# Nanobody recognition of a Runella PemK/MazF family toxin

The target is a type II toxin-antitoxin system PemK/MazF family toxin from Runella.

Target sequence: MKVNQRDVVFVHFHLPNGQFKPHPAVVISTNDLYEAEGIYYAVMLSTKQHNPDFMVTLVPNDFNYPTDTTSYAKCQLIIQLNDYDIIKRFGSIKAESLKLIIDKINEVVFGQG

Starting nanobody, numbered sequentially along the chain: QVQLQESGGGLVQAGGSLRLSCTTSGLKYPIIVSSWFRQAPGEEREFVGAIIWENGHTDYADSVKGRFTISRDNAKNTFYLQMNSLKTEDTAVYYCAAWAPAGPNSLEAELYWGQGTQVTVSS

Computed backbone of the complex, before any changes:
């Protein structure tokens, strides 16, 4: 399934016991990357807040589709995906919400060294 | 209220084939991922394989790869395990499982289990 930057998706995620679980994620990578390489980068979403220093909160108003769920983008958990890994598309997040996620990744993943 | 029911288990000779079915009922939302597990006496339940319903992508444990095939029928809410070239070590209770959404746009999925069906492979 082909998707775009800011799309909210279910992806398959392997558990330690070999089972895989549908897990929510948001695509952060550019559409140009997909056209060139056939890959996406995404951050995993959670309905639970475990470590707020690494998370961006997404409230219902951050989404371009109806939802009543608050979720948390785990900016420390970036995954590489292809079309095969994506099992469902819900809709997208707003551009300003993506900016917050990218800024958090820069802060907590890359930093100043 | 959600029920998964395996069928097709039984006794088969080594080298033989068997097809298991899992029929689902009471789901409010379509299955996202369905899977098969097995448990031999005195052992832990082990993953056999899974299928993604949207695109048909499958994944298998190394011990069954090339011998077992998972498929699904979207119209019947049913999925299958075709077991070929059976070995005595495939003897186990086989369980089906399915992930389905908790709500229409929910970021959470619920896992449902079947009751199990016995497969016995004799030499």
């Amino acid at each position: 399934m082909k998707v775009n930057q800011r799309d909210v998706v279910f992806v398959h995620f392997h558990l330690p016991n070999g089972q895989f679980k549908p897990h929510p994620a948001v695509v952060i990578s550019t559409n140009d990357l997909y056209e060139a390489e056939g890959i996406y980068y995404a951050v995993m979403l959670s309905t639970k807040q475990h470590n707020p220093d690494f998370m961006v909160t997404l409230v219902p108003n951050d989404f371009n589709y109806p939802t009543d769920t608050t979720s948390y983008a785990k900016c420390q958990l970036i995954i590489q995906l292809n079309d095969y890994d994506i099992i469902k598309r819900f809709g997208s997040i707003k551009a300003e919400s993506l900016k917050l996620i990218i800024d958090k990744i820069n802060e907590v993943v890359f930093g100043q060294g | 209220q959600v029920q998964l029911q395996e069928s097709g288990g039984g006794l088969v000779q080594a080298g033989g084939s068997l097809r298991l079915s899992c029929t689902t009922s009471g789901l409010k939302y379509p299955i996202i991922v369905s899977s098969w597990f097995r448990q031999a006496p005195g052992e832990e339940r082990e993953f056999v394989g899974a299928i993604i319903w949207e695109n048909g992508h499958t994944d298998y444990a190394d011990s069954v790869k090339g011998r077992f095939t998972i498929s699904r029928d979207n119209a019947k809410n049913t999925f299958y395990l075709q077991m070929n070239s059976l070995k005595t070590e495939d003897t186990a209770v086989y369980y089906c499982a399915a992930w389905a959404p908790a709500g229409p746009n929910s970021l959470e999925a619920e896992l449902y289990w079947g009751q199990g069906t016995q497969v016995t492979v004799s030499s």

All structures and binding effects described here were predicted by computation, not measured.

## 1. S106L/L111F

In the binder's CDR3, S106 grazed target F10 and F90, and L111 brushed target Q19. With both enlarged, predicted binding went down. The variant found no reliable pose. These peripheral sites may have lacked room for the added bulk, but neither mutation could be blamed individually.

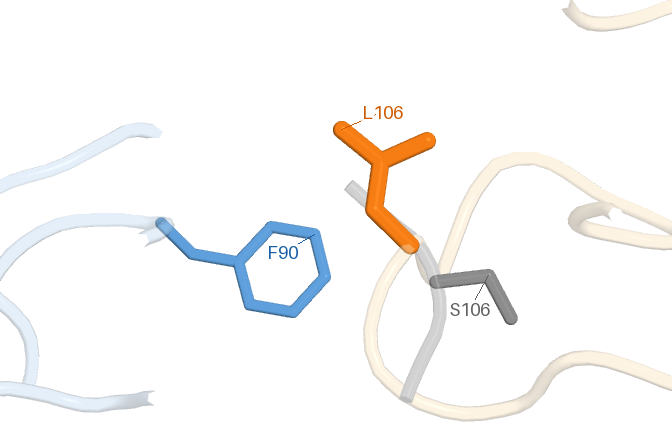
S106L beside target F90, with the old side chain gray, the new one orange and target residues blue. Throughout, dashed lines are the polar contacts of just the one model drawn; some don't hold up in repeat predictions, and the text doesn't count them.

## 2. S35Q/W99S

Binder S35 in CDR1 had no consistent target contact, whereas W99 in CDR3 hydrogen-bonded to the backbone of target F20 and lay against K21 and P22. The pair brought a predicted regression from the running best, and no dependable complex emerged. Serine can replace neither the broad face nor the reach of an indole, making the lost tryptophan the likelier cause.

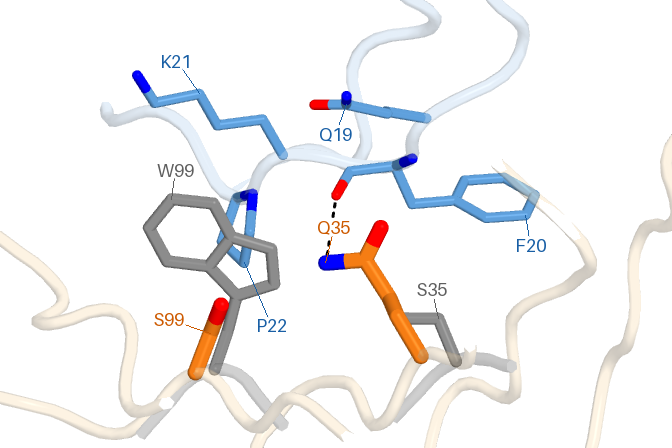
W99S and S35Q with target Q19, F20, K21 and P22.

## 3. I52L/L107Y

Binder I52 in CDR2 rested on target H12 and I87, and L107 in CDR3 on target P24 and F90. Introducing I52L/L107Y gave much looser predicted binding. The binder's placement became uncertain. Tyrosine may have been too bulky for the leucine's site, although the altered branching at position 52 could also have mattered.

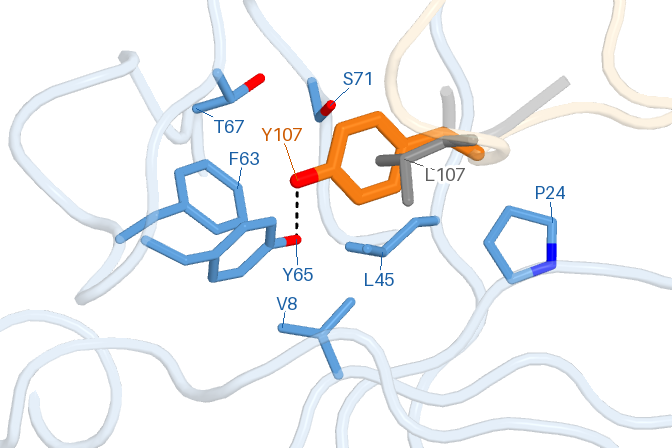
L107Y among target V8, P24, L45, F63, Y65, T67 and S71.

## 4. V33I/I52M

Binder V33 in CDR1 touched only target P22, while I52 met H12 and I87. The V33I/I52M variant was predicted to bind better and became the running best. I33 reached target F20, K21 and I87 as well as P22, whereas M52 kept the same partners. Isoleucine's extra carbon probably filled space against the target's strands.

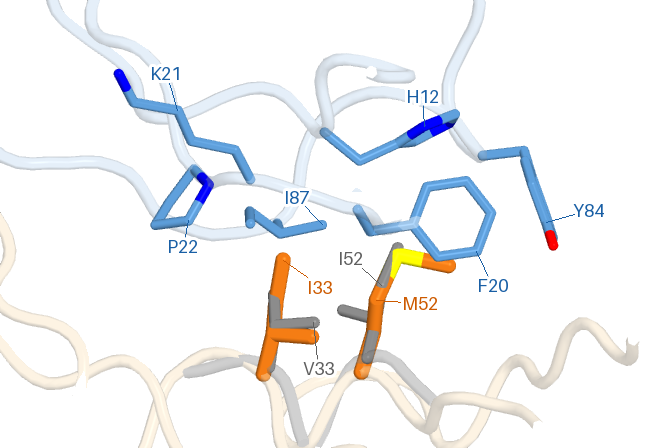
V33I and I52M with target H12, F20, K21, P22, Y84 and I87.

## 5. I32V

Binder I32 in CDR1 lay against target F10, P22 and I87. On shortening it to valine, predicted binding stayed put, and the mutation was not kept. V32 retained F10 and I87 but let go of P22, suggesting that this last contact contributed little.

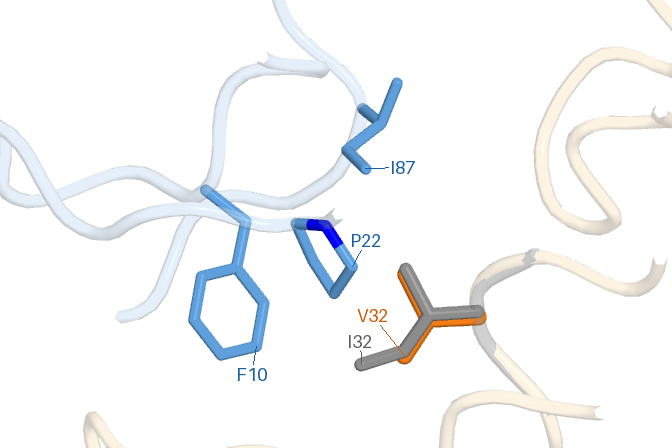
I32V beside target F10, P22 and I87.

## 6. N55F/N105S

Binder N55 in CDR2 skimmed target I86 and I87. N105 in CDR3 leaned on target Y65 and hydrogen-bonded to the backbone of P66. The variant was a predicted step back from the running best.

The nanobody docked differently. F55 met target P24, L45, S46 and T47 and made a backbone hydrogen bond to T67, while S105 only grazed F20. The phenyl ring may have favored another site just as the original pose lost its hold on P66.

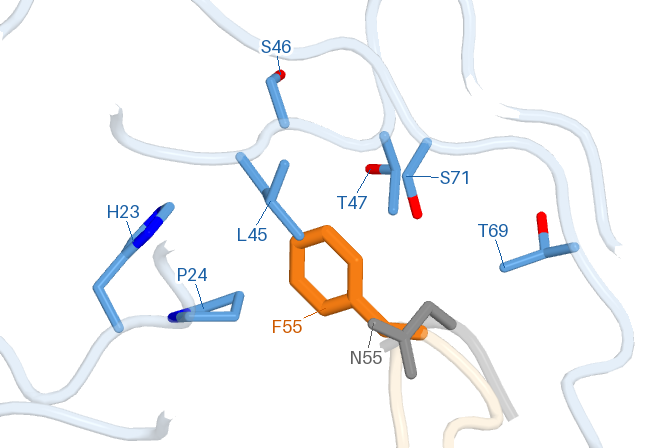
N55F with target P24, L45, S46 and T47, the old binder laid onto the new pose.

## 7. N105R

Here binder N105, the partner of target Y65 and P66, was changed alone. Introducing arginine led to far looser predicted binding, with no trustworthy pose. A long, charged side chain was probably a poor substitute for a short amide bonding to nearby backbone.

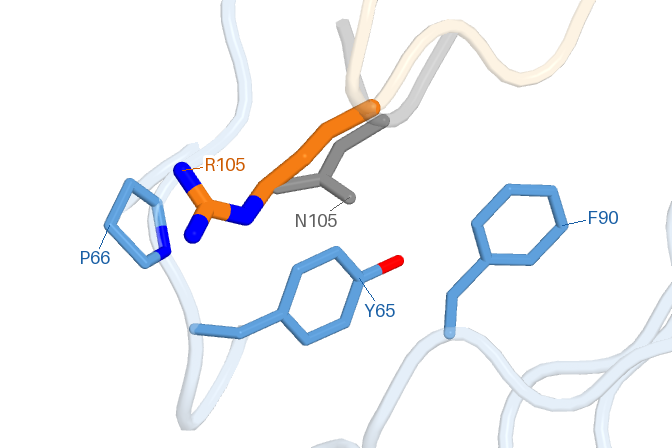
N105R near target Y65, P66 and F90.

## 8. N105F/E108P

Binder N105 held the target's Y65–P66 loop, and E108 in CDR3 both touched and hydrogen-bonded to target T47. For this variant, the interface was predicted to bind much worse. No convincing pose remained. Neither new side chain can form conventional hydrogen bonds, and proline may also have distorted CDR3.

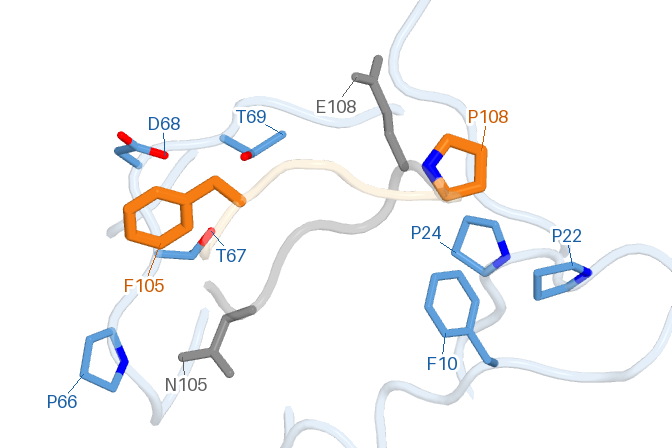
N105F and E108P near target P24, P66, T67 and D68, the variant laid onto the earlier design's pose.

## 9. M52I

Binder M52 contacted target H12 and I87. With the original isoleucine restored, predicted binding held level, so methionine stayed. I52 touched the same residues. Since either side chain served, the gain in variant 4 most likely came from V33I.

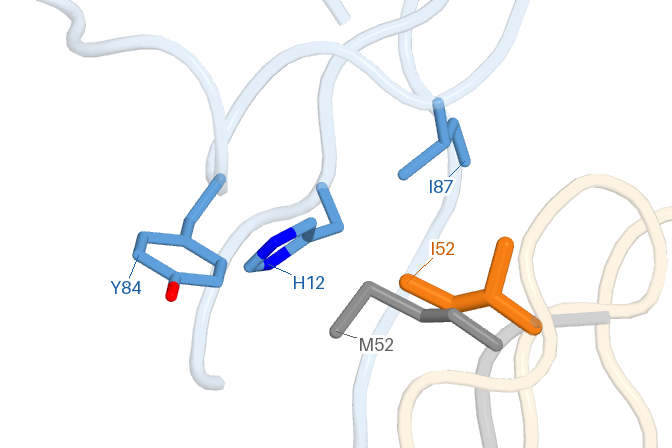
M52I with target H12, Y84 and I87.

## 10. D59P

Binder D59 in CDR2 sat against target F20. Proline there was a predicted improvement on the running best and was carried forward. P59 still contacted F20, so no new partner explained the gain. A nonpolar ring plausibly suited the aromatic neighbor better than a carboxylate, which is costly to shield from water, and it may also have stiffened the backbone.

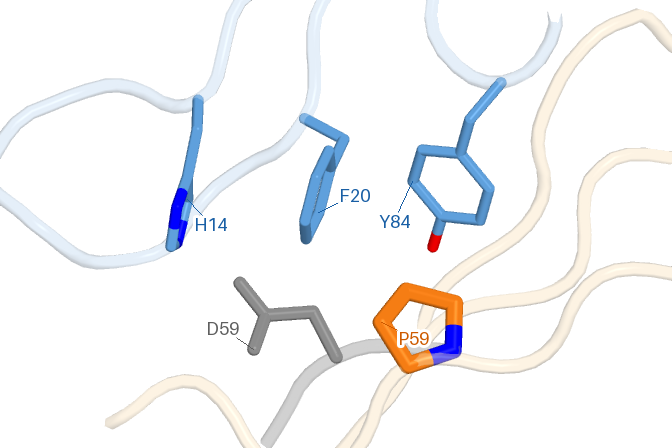
D59P with target H14, F20 and Y84.

## 11. N105R/L107R

Binder N105 engaged target Y65 and P66, while L107 covered P24 and F90. Introducing both arginines produced far looser predicted binding.

R105 merely brushed target D68. R107 kept P24 and F90, added F63, and hydrogen-bonded to Y65, T67, S71 and the backbone of T69. Those bonds may not have repaid the cost of burying a charge, but N105R had been damaging alone and could have explained the whole decline.

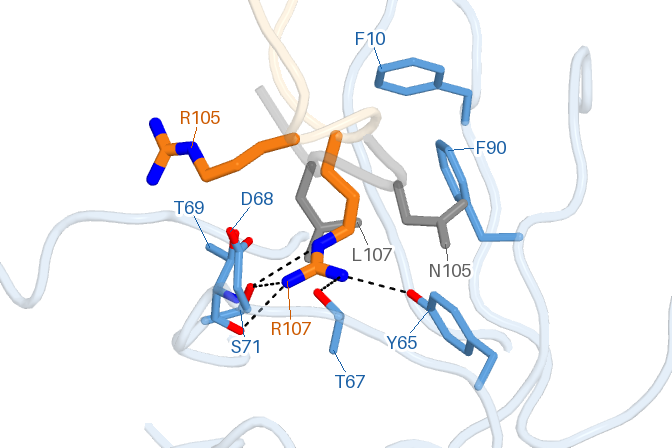
L107R and N105R with target Y65, T67, D68, T69, S71 and F90.

## 12. P59D/N105F

Binder P59 lay on target F20, and N105 on the Y65–P66 loop. The P59D/N105F variant was predicted to bind far worse. D59 still touched F20, and binder framework residue F47 picked up target Q19. F105 rested against target P66 and T67 without the hydrogen bond. Both mutations probably contributed, one undoing an earlier gain and the other removing a polar anchor.

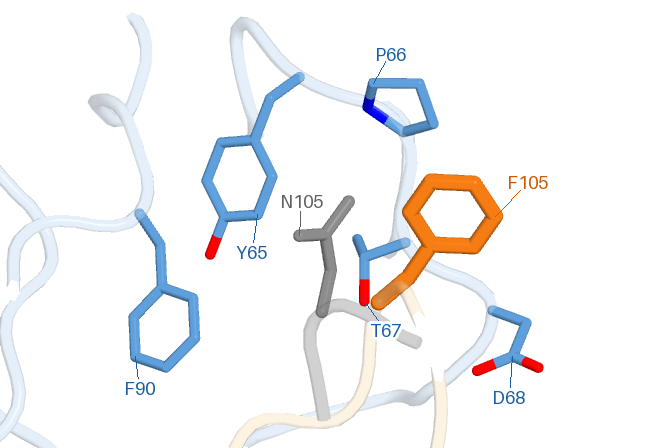
N105F beside target Y65, P66, T67, D68 and F90.

## 13. E54R

Binder E54 in CDR2 touched target M1. When its charge was reversed, predicted binding stayed about the same, and glutamate was retained.

R54 lay against target I87 and hydrogen-bonded to its backbone. Binder I33 gained target H12, F47 gained Q19, and P104 formed a backbone hydrogen bond to K88. However, binder I33 and M52 both lost target I87, and F47 lost F20. These exchanges apparently cancelled out.

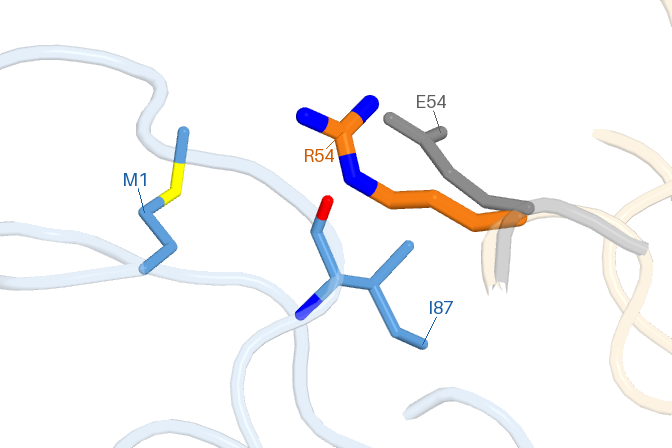
E54R with target M1 and I87, the old binder laid onto the new pose.

## 14. I32T/L111F

Binder I32 occupied the patch formed by target F10, P22 and I87, and L111 lightly touched Q19. The pair marked a large predicted regression from the running best and left the pose unresolved. Threonine resembles the tolerated valine in shape, so its hydroxyl may have been unwelcome on this nonpolar surface. Yet L111F had also been present in unfavorable variant 1 and remained a suspect.

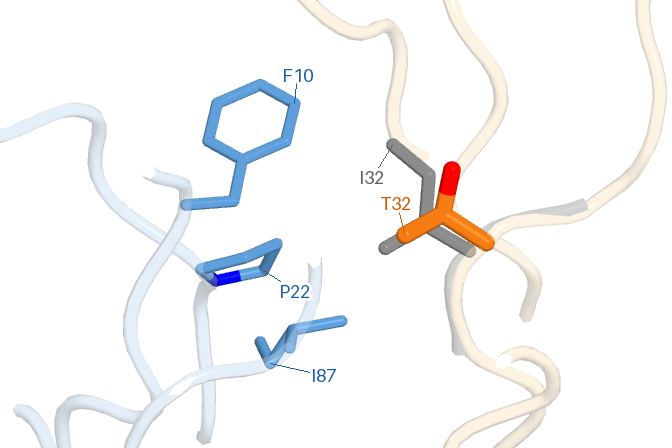
I32T beside target F10, P22 and I87.

## 15. N105R

Binder N105, still engaging target Y65 and P66, was mutated again, now with P59 in place. Introducing arginine gave looser predicted binding, though the drop was smaller than in variant 7. R105 touched P66 but lost both Y65 and the hydrogen bond. Every replacement tried here had come with a decline, suggesting a need for asparagine's particular length and geometry.

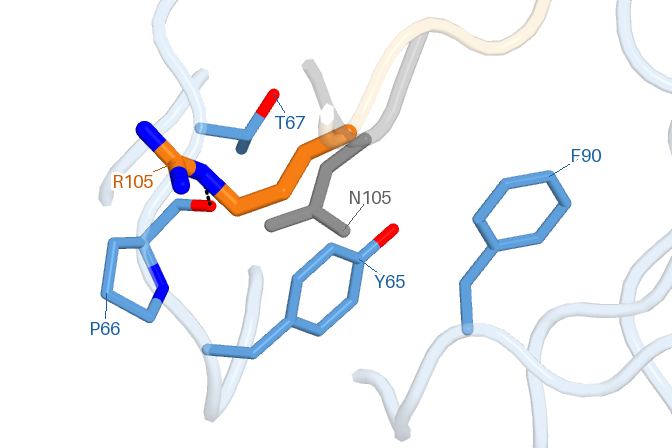
N105R with target Y65, P66, T67 and F90.

## 16. S106G

Binder S106 made only glancing contact with target F10 and F90. With glycine in its place, the interface was predicted to bind worse.

G106 skimmed target F10, P24 and F90. Binder E54 gained a salt bridge to target K88, and N105 reached T67. But N105 lost its hydrogen bond to P66, binder L107 lost F90, and I33 lost K21. Serine probably helped hold its neighbors in position, a role that flexible glycine filled poorly.

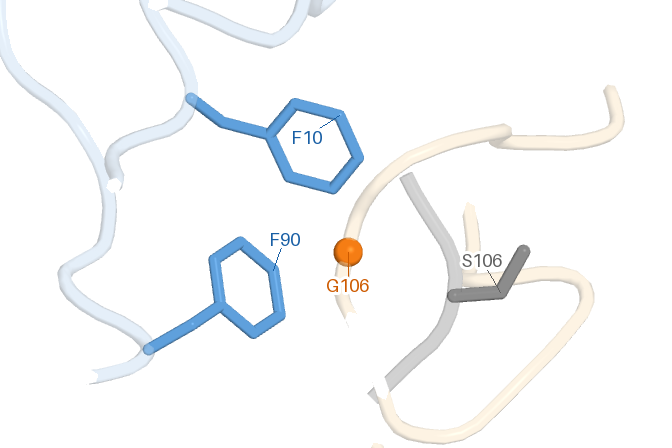
S106G near target F10 and F90.

## 17. I32V/P101L

Binder I32 touched target F10, P22 and I87, while P101 in CDR3 had no lasting target contact. With both changed, predicted binding rose sharply, and the variant became the running best.

V32 kept F10 and I87, and L101 settled against the rings of target F10 and F90. Binder E54 now contacted target K88, forming a salt bridge with it and a hydrogen bond to the backbone of R89. Because I32V alone had been neutral in an earlier background, leucine's coverage of the aromatic patch was the likely driver, though the two mutations may have cooperated.

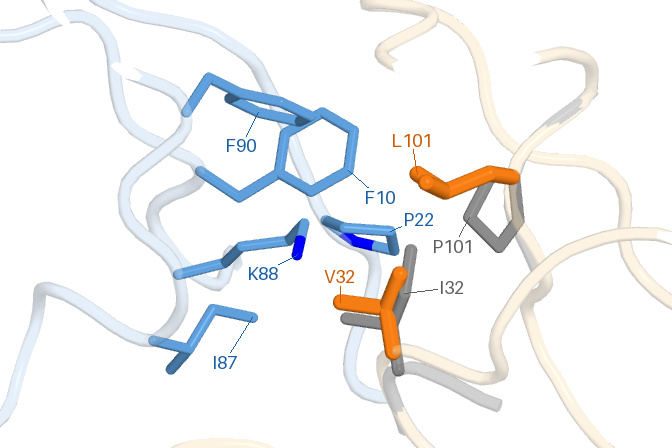
I32V and P101L with target F10, P22, I87, K88 and F90.

## 18. E108D

Binder E108 touched and hydrogen-bonded to target T47. Aspartate brought no predicted change from the running best and was not adopted. D108 preserved both interactions, so a carboxylate of either length apparently sufficed.

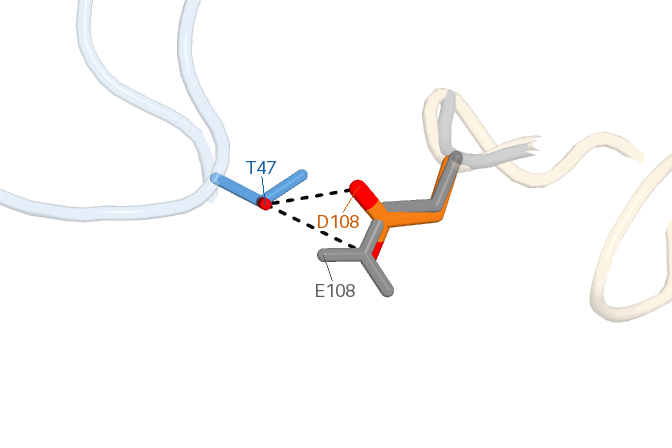
E108D beside target T47.

## What the target wants from a binder

The best design was variant 17, carrying I32V/V33I/I52M/D59P/P101L. It had a confidently modelled interface and was predicted to bind far better than the starting nanobody.

Final sequence: QVQLQESGGGLVQAGGSLRLSCTTSGLKYPIVISSWFRQAPGEEREFVGAIMWENGHTPYADSVKGRFTISRDNAKNTFYLQMNSLKTEDTAVYYCAAWALAGPNSLEAELYWGQGTQVTVSS

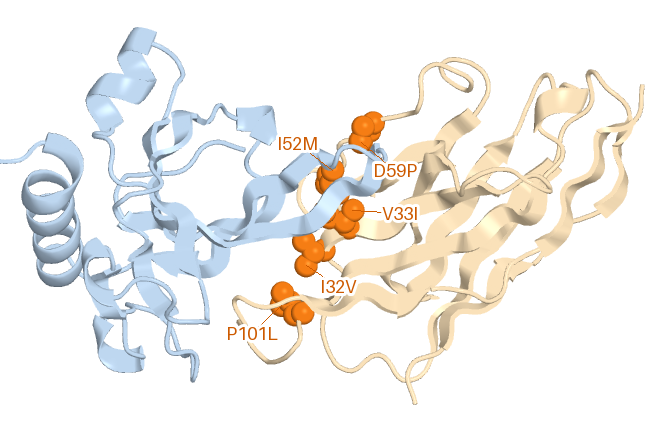
The final complex, with the target pale blue, the binder pale orange and side chains that differ from the start as orange spheres.

The predictions favored nonpolar coverage of the target's strands. On the binder, this meant isoleucine at 33 across target F20–P22, proline at 59 against F20, and leucines at 101 and 107 over F10, P24 and F90. Valine or isoleucine served at 32, and methionine or isoleucine at 52, both beside target I87.

They also favored keeping well-placed hydrogen bonds: binder W99 to the backbone of target F20, N105 to the backbone of P66, and glutamate or aspartate at 108 to T47. Binder E54 paired with target K88 in the final model, although arginine had been tolerated there earlier.

The clearest changes to avoid were arginine at binder position 105 and glycine at 106. Serine at 99, threonine at 32, phenylalanine at 55 or 111, leucine at 106, tyrosine or arginine at 107, proline at 108 and other replacements at 105 were disfavored only in pairs, so their individual costs remained uncertain. Extra contacts did not improve predicted binding in variants that gave up the hydrogen bond to target P66.